# Designing a minibinder against an archaeal AsnC family regulator

The target was an archaeal transcriptional regulator of the AsnC family. Its binding site combined a helical face with neighbouring strands and a loop.

Target sequence: MLSRQSRGVRGAGVLSGEYSHRIGGRMSTAWILLTCEPGREKDVYIHLLSMPTVSEVSVVYGEIDLVARIDFEDDADMAKTLIVDMRTVEGIKKTETLIAVEV

Starting binder, 77 residues: MTKEEAEEIFKMLMEFMKESKSIFKENPEEVEKRMEKLAEKVKEITDDPEVIHIVLALYFRWMLAAIKEALEEKKNQ

Predicted complex (target, then binder):
């Protein structure tokens, strides 16, 4: 597992110096495409960066305002993030969630 | 949808997955019927199609993992 030294990432694993080191190579990923209420883009961006499972947030130009990457170690963390945590973020107008599936 | 409603949906899905793991090998049709009932209960809590699709996507992902494990066991025989 390569250690990550980037700034701004949130999560328990990141605060301990290795953002996904606790559990080996079973990381799963989802991407969320977000459209924000006008004028709320910065607030949503900052909130997403505070979430432990969110590993990356990109500001993009187009119909979509933000793209967030979520990495998780187990299905419970993924489900809680997608079903609960994301539903409580103020300023989001619409989401589309793309869940990676191993086949 | 309130936080409490979202947490209820989350708990129902997690419980479904825990209970269905042992059933899936013997009776995958029963697991599918149980998922259909769970989806109906979720629709009683929320009309938001994004939440419904996330629940179904998480179920589908879980099911494919279970099938993959079963196929790997056969290859080792």
């Amino acid at each position: 597992m390569l250690s990550r030294q980037s700034r701004g990432v949130r999560g328990a694993g990141v605060l301990s110096g290795e953002y996904s080191h606790r559990i080996g190579g079973r990381m799963s990923t989802a991407w969320i495409l977000l459209t924000c209420e006008p004028g709320r883009e910065k607030d949503v961006y900052i909130h997403l960066l505070s979430m432990p499972t969110v590993s990356e947030v990109s500001v993009v130009y187009g119909e979509i305002d933000l793209v967030a990457r979520i990495d998780f170690e187990d299905d419970a963390d993924m489900a809680k993030t997608l079903i609960v945590d994301m539903r409580t973020v103020e300023g989001i107008k619409k989401t589309e969630t793309l869940i990676a599936v191993e086949v | 949808m309130t936080k409490e409603e979202a947490e209820e949906i989350f708990k129902m899905l997690m419980e479904f997955m825990k209970e269905s793991k042992s059933i899936f090998k013997e009776n995958p049709e029963e697991v599918e019927k149980r998922m259909e009932k769970l989806a109906e209960k979720v629709k009683e809590i929320t009309d938001d199609p994004e939440v419904i699709h996330i629940v179904l996507a998480l179920y589908f992902r879980w099911m494919l993992a279970a099938i993959k494990e079963a196929l790997e066991e056969k290859k080792n025989q």

At the start, the binder's first helix lay against target residues from A76 to T88. Its third helix covered the target's hydrophobic M78, L82 and I99, with polar contacts to T95 and T97 at one end and to S28 and D75 at the other. All structures and effects on binding here were computed, not measured. Each candidate was made from, and compared with, the best design so far, called the parent sequence.

1. E50D+A57G was strongly favored by the calculation and became the parent sequence. In the binder's third helix, the shorter D50 kept glutamate's hydrogen bonds to target T95 and T97 and added packing against E96 and T97. Binder G57, like alanine, only grazed target I99. Elsewhere, binder D48 gained a salt bridge to target R87, and binder F60 reached V101. The smaller residues may have let the helix settle better, but their contributions could not be separated.

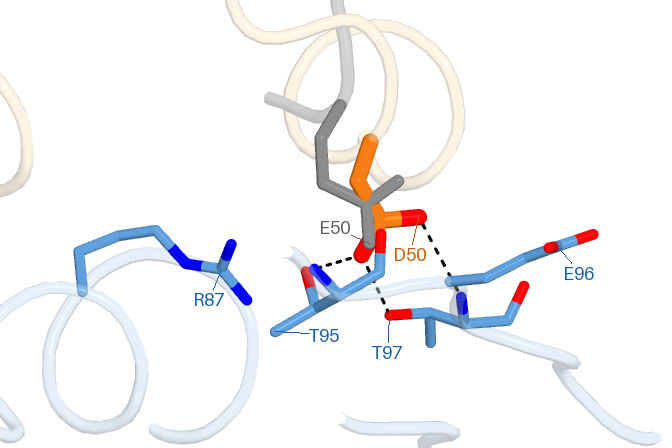
E50D beside target R87, T95, E96 and T97, with the old side chain gray, the new one orange and target residues blue. Throughout, dashed lines are the polar contacts of just the one model drawn; only those that persist from model to model count as bonds in the text.

2. V51A+L58Q was predicted to bind much more weakly. Trimming binder V51 removed its contact with target R87. At binder position 58, glutamine hydrogen-bonded to the backbone of target D75 and stayed against M78 and A79, but lost I99. Either the lost packing or the cost of putting an amide in hydrophobic surroundings could have outweighed the new bond.

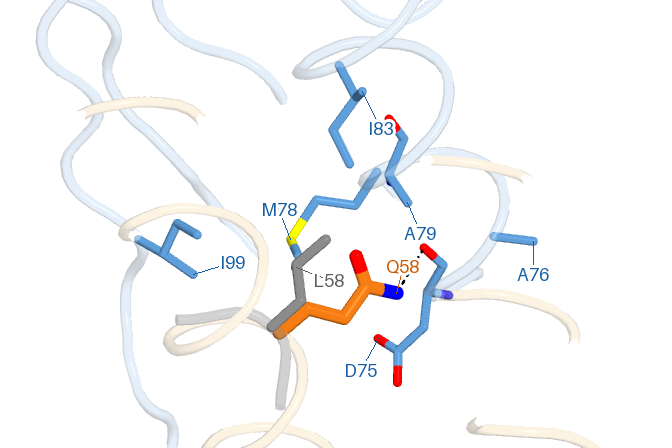
L58Q with target D75, M78, A79 and I99.

3. With M1L+M14W, computed binding went down sharply. The binder's terminal M1 had rested on target R87, and its first-helix M14 on A76. Both replacements made only glancing contact. Flexible methionine may have fitted these spots better than a branched chain or a bulky ring, and a new hydrogen bond from binder W62 to target D75 did not compensate.

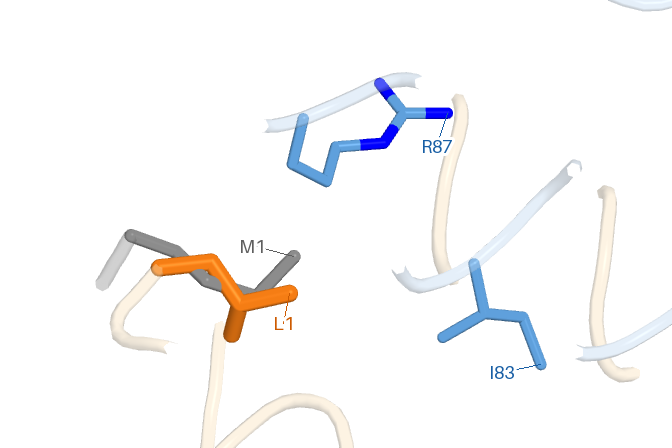
M1L near target I83 and R87.

4. E7M+F10V left computed binding about the same and was not kept. In the binder's first helix, M7 lay against target V84 as glutamate had. V10 retained target A79 but exchanged the ring's contacts with K80 and V84 for I83. An aromatic ring therefore seemed dispensable here, at least in this pairing.

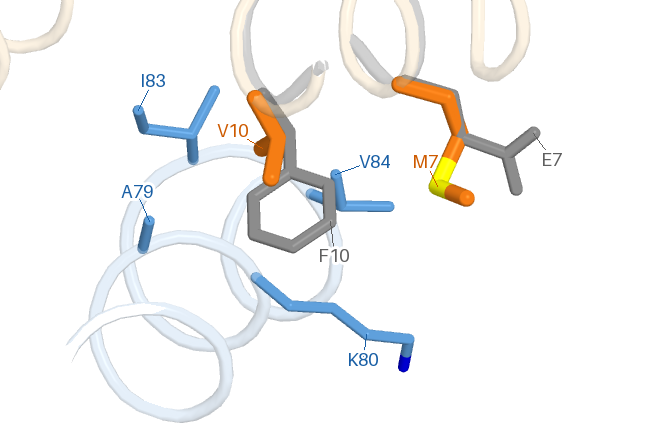
F10V and E7M with target A79, K80, I83 and V84, the old binder laid onto the new pose.

5. S20N+L58T was expected to be a stronger binder, and both changes were carried forward. Binder position 20 had no stable target contact before or after. T58 kept target M78 while giving up A79 and I99. Along the same helix, binder D50 gained a salt bridge to target R87, H53 packed against T97, and R61 reached F72. The smaller threonine may have let its neighbours engage better, although an indirect effect of N20 remained possible.

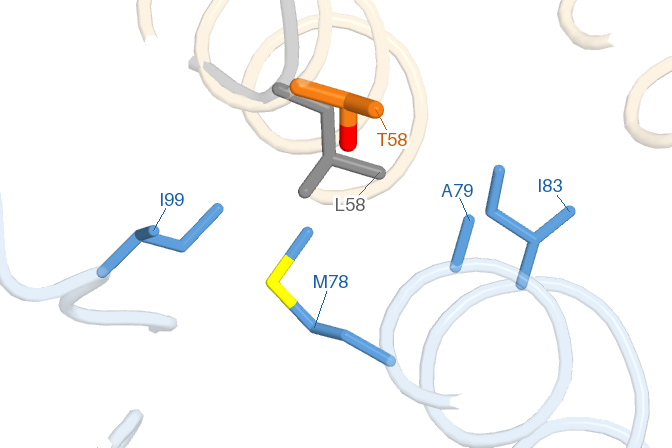
L58T among target M78, A79, I83 and I99.

6. The calculation was essentially indifferent to K21R+F60L, so the parent sequence stayed. Neither lysine nor arginine at binder position 21 engaged the target steadily. Binder L60 lay against target V101 just as phenylalanine had, suggesting that either hydrophobic side chain could cover this loop residue.

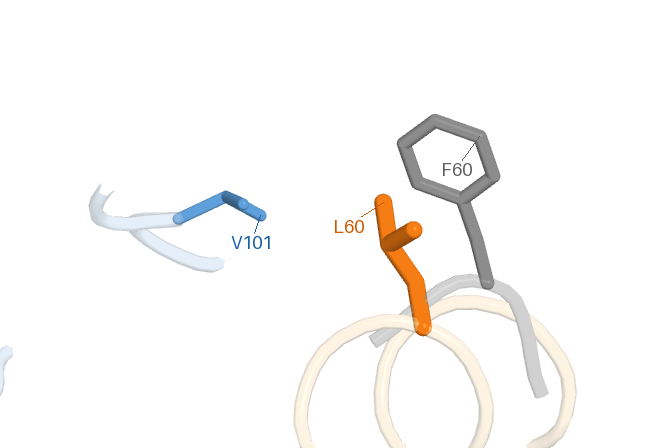
F60L next to target V101.

7. D50R+T58V was strongly disfavored by the calculation. Binder R50 still touched target T95 but lost aspartate's salt bridge to R87 and hydrogen bonds to T97. Binder D48 and V51 also parted from R87, whereas V58 kept target M78 and added A79. Placing a long, positive side chain beside the target's arginine was the likelier cause.

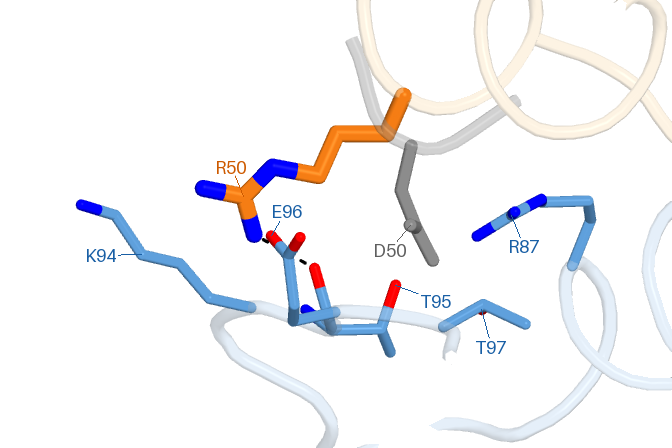
D50R with target R87 and the stretch from K94 to T97.

8. I9R+D48T was expected to be a far weaker binder. In the parent sequence, binder I9 had covered target I83, and the loop residue D48 had paired with target R87. The changes put a charge at a hydrophobic contact and removed one from a salt bridge. Either could have hurt, but the candidate could not be placed reliably on the target, so its contacts were unknown.

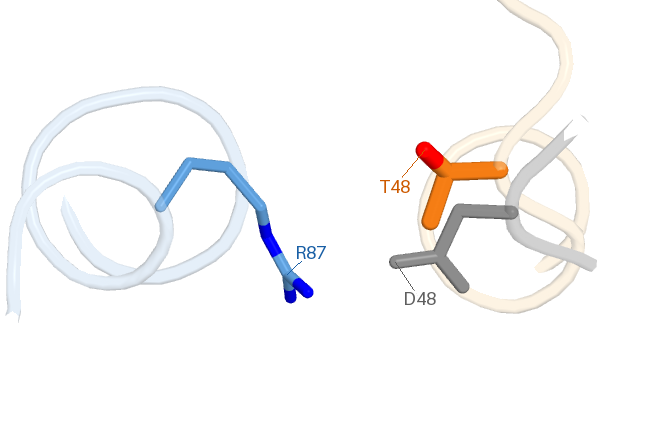
D48T and target R87.

9. Computed binding fell steeply with I54A+R61Q. In the binder's third helix, A54 kept target L82 but no longer reached I83 or T97. Binder Q61 preserved hydrogen bonds to target S28 and the A100 backbone, yet lost the D75 salt bridge and packing against F72 and I99. Both side chains gave up reach, and one also its charge, so either loss could have mattered.

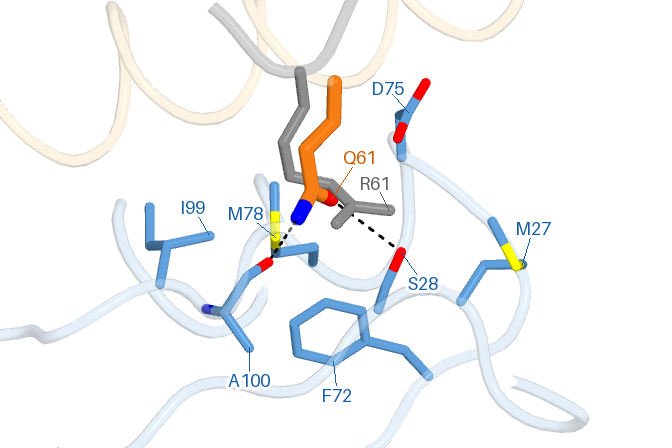
R61Q with target S28, F72, D75, M78, I99 and A100.

10. E7Q+L64K was predicted to bind about as well as the parent sequence and was not adopted. Binder Q7 maintained the contact with target V84. Binder L64 had only brushed the target's loop at V101 and E102, and lysine merely skimmed E102 without forming a salt bridge. Bringing opposite charges near each other did not guarantee that they would pair.

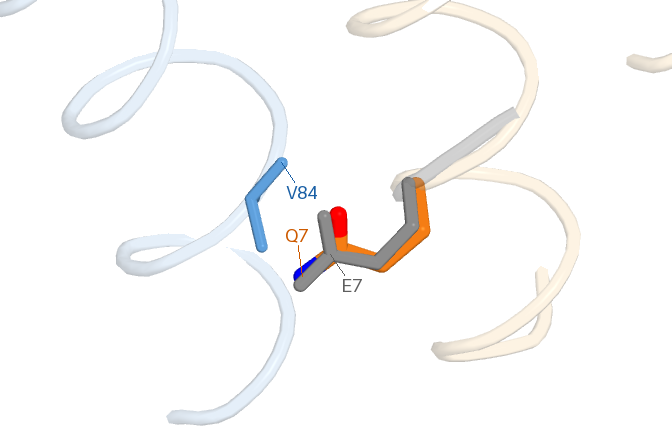
E7Q beside target V84.

11. The calculation heavily disfavored A6F+H53L. Binder A6 had sat against target V84, while binder H53 had packed against T97 and hydrogen-bonded to its backbone. Phenylalanine may have been too large for the space between the helices, and a leucine side chain cannot form hydrogen bonds. No trustworthy model of the complex emerged to test either explanation.

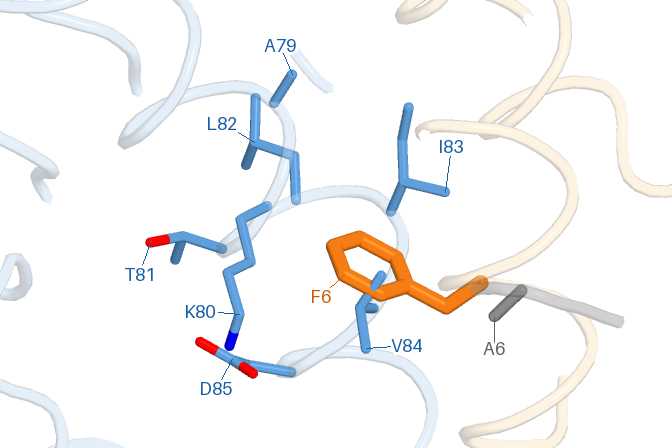
A6F laid onto the parent sequence's pose, with target residues A79 through D85.

12. E7H+D50N was predicted to bind far more weakly. Binder H7 still met target V84. Binder N50 kept the hydrogen bonds to target T95 and T97 but lost the R87 salt bridge and its packing along the strand. Because asparagine resembles aspartate in size, this pointed to a role for the negative charge, though histidine may have contributed too.

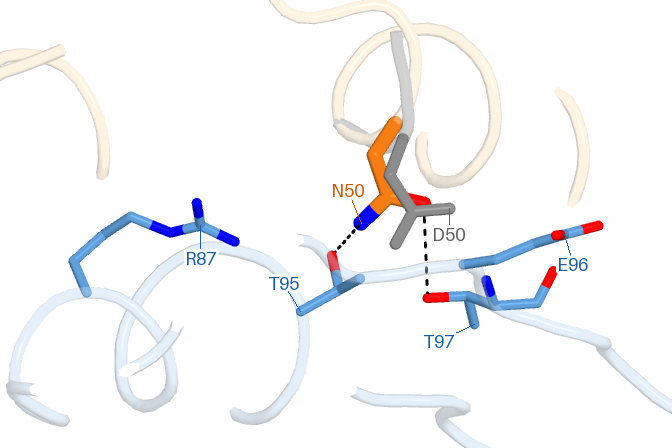
D50N with target R87, T95, E96 and T97.

13. For I9K+F10Y, computed binding dropped a long way. Binder K9 lost isoleucine's hold on target I83. Binder Y10 preserved the ring's packing and added a hydrogen bond to the backbone of target A76, while binder R61 lost packing against D75 and M78. The missing hydrophobic contact was a plausible cause, as was a shift to accommodate the tyrosine hydroxyl.

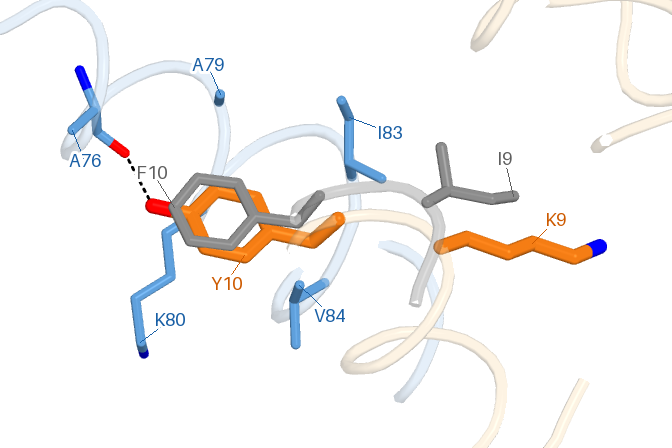
F10Y and I9K facing target A76, A79, K80, I83 and V84.

14. D50N+L64I was disfavored by the calculation. This time binder N50 retained only a hydrogen bond to target T95. Farther along the helix, binder I64 packed against target V101 and V103, and binder R61 and K68 gained polar contacts with E102. These gains may explain why the decline was milder than in candidate 12, although that candidate also differed at position 7.

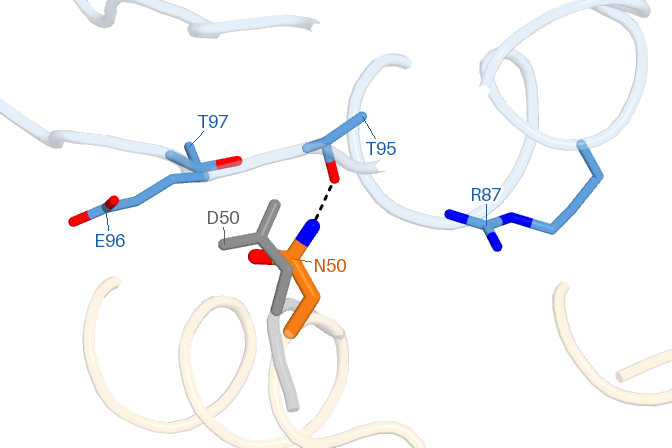
D50N alongside target R87 and T95 through T97.

15. G57V+K68H was expected to be a much weaker binder. Binder V57 pressed against target I99, which glycine had scarcely touched, while H68 lost lysine's faint contact with target E102. Binder H53 and R61 lost packing against T97 and I99, respectively. Valine may have acted as a wedge, making a contact of its own at its neighbours' expense.

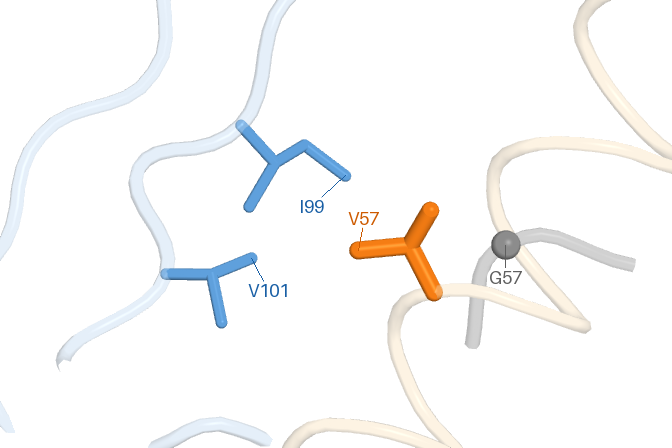
G57V near target I99 and V101.

16. Computed binding went down with F60Y+R61M. Binder Y60 stayed on target V101. Binder M61 kept only target I99, losing the D75 salt bridge, the hydrogen bonds to S28 and A100, and packing against F72 and M78. The loss of arginine seemed the likelier cause, since methionine could mimic its hydrocarbon stem but not its charged tip.

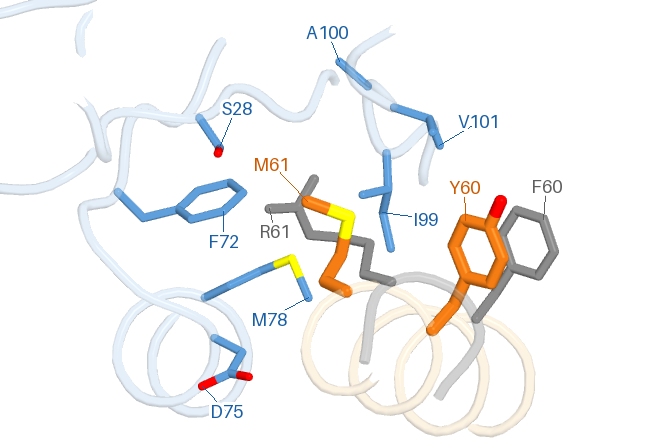
R61M and F60Y with target S28, F72, D75, M78 and I99 through V101.

17. M1Q+A6K was strongly disfavored by the calculation. Binder Q1 lost methionine's contact with target R87. Binder K6 lay against I83 and R87, whereas alanine had met V84. A positive charge beside the target's arginine may have been costly, as may the removal of methionine.

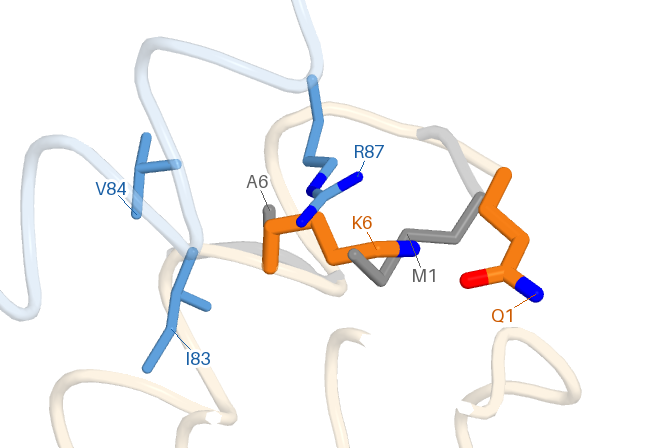
A6K and M1Q with target I83, V84 and R87.

18. M14E+D50F was predicted to bind much more weakly. Binder M14 had touched target A76, and D50 had linked target R87 with the strand at T95 and T97. Phenylalanine could supply neither aspartate's charge nor its side-chain hydrogen bonds, and glutamate may have been repelled by target D75. The modelled placement was too uncertain to show the new contacts.

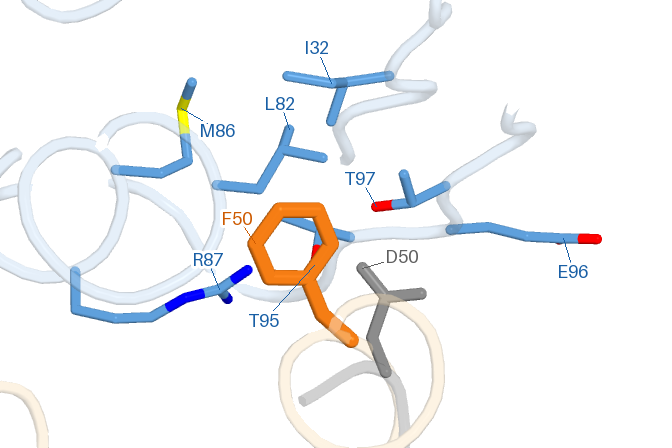
D50F laid onto the parent sequence's pose, with target L82, M86, R87 and T95 through T97.

The best design overall was candidate 5, which carried S20N+E50D+A57G+L58T. It was predicted to bind far more tightly than the starting design, and its interface was modelled with confidence.

Final sequence: MTKEEAEEIFKMLMEFMKENKSIFKENPEEVEKRMEKLAEKVKEITDDPDVIHIVLGTYFRWMLAAIKEALEEKKNQ

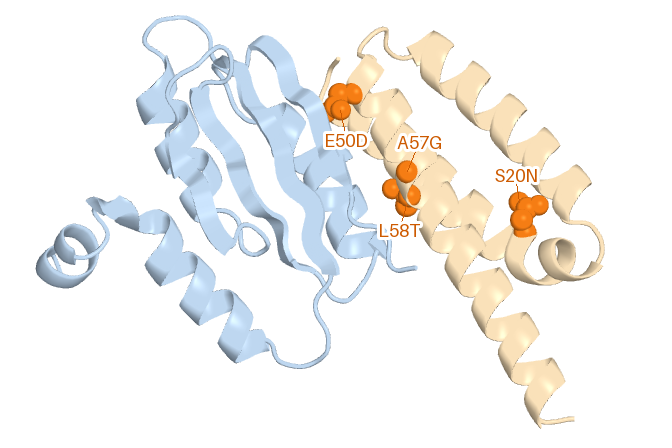
The whole final complex, with the target pale blue, the binder pale orange and side chains that differ from the start as orange spheres.

The predictions favored a third helix held by a charged residue toward each end of the site. At binder position 50, a short, acidic aspartate joined target R87 to T95 and T97, with binder D48 also pairing with R87. At position 61, arginine combined a salt bridge to target D75 with hydrogen bonds and packing. Between them, the favored pattern was hydrophobic V51 and I54, hydrogen-bonding H53, and small residues at 57 and 58. Near the binder's N terminus, it was a small A6 and hydrophobic M1, I9 and M14. Because changes always came in pairs, these preferences remained inferences.

The calculation tolerated methionine or glutamine at binder position 7, valine at 10, arginine at 21, leucine at 60 and lysine at 64. It disfavored candidates that removed the charge at 50 or 61, put a positive charge at 6 or 9, trimmed 51 or 54 to alanine, or added bulk at 6 or 57, even when they gained contacts elsewhere.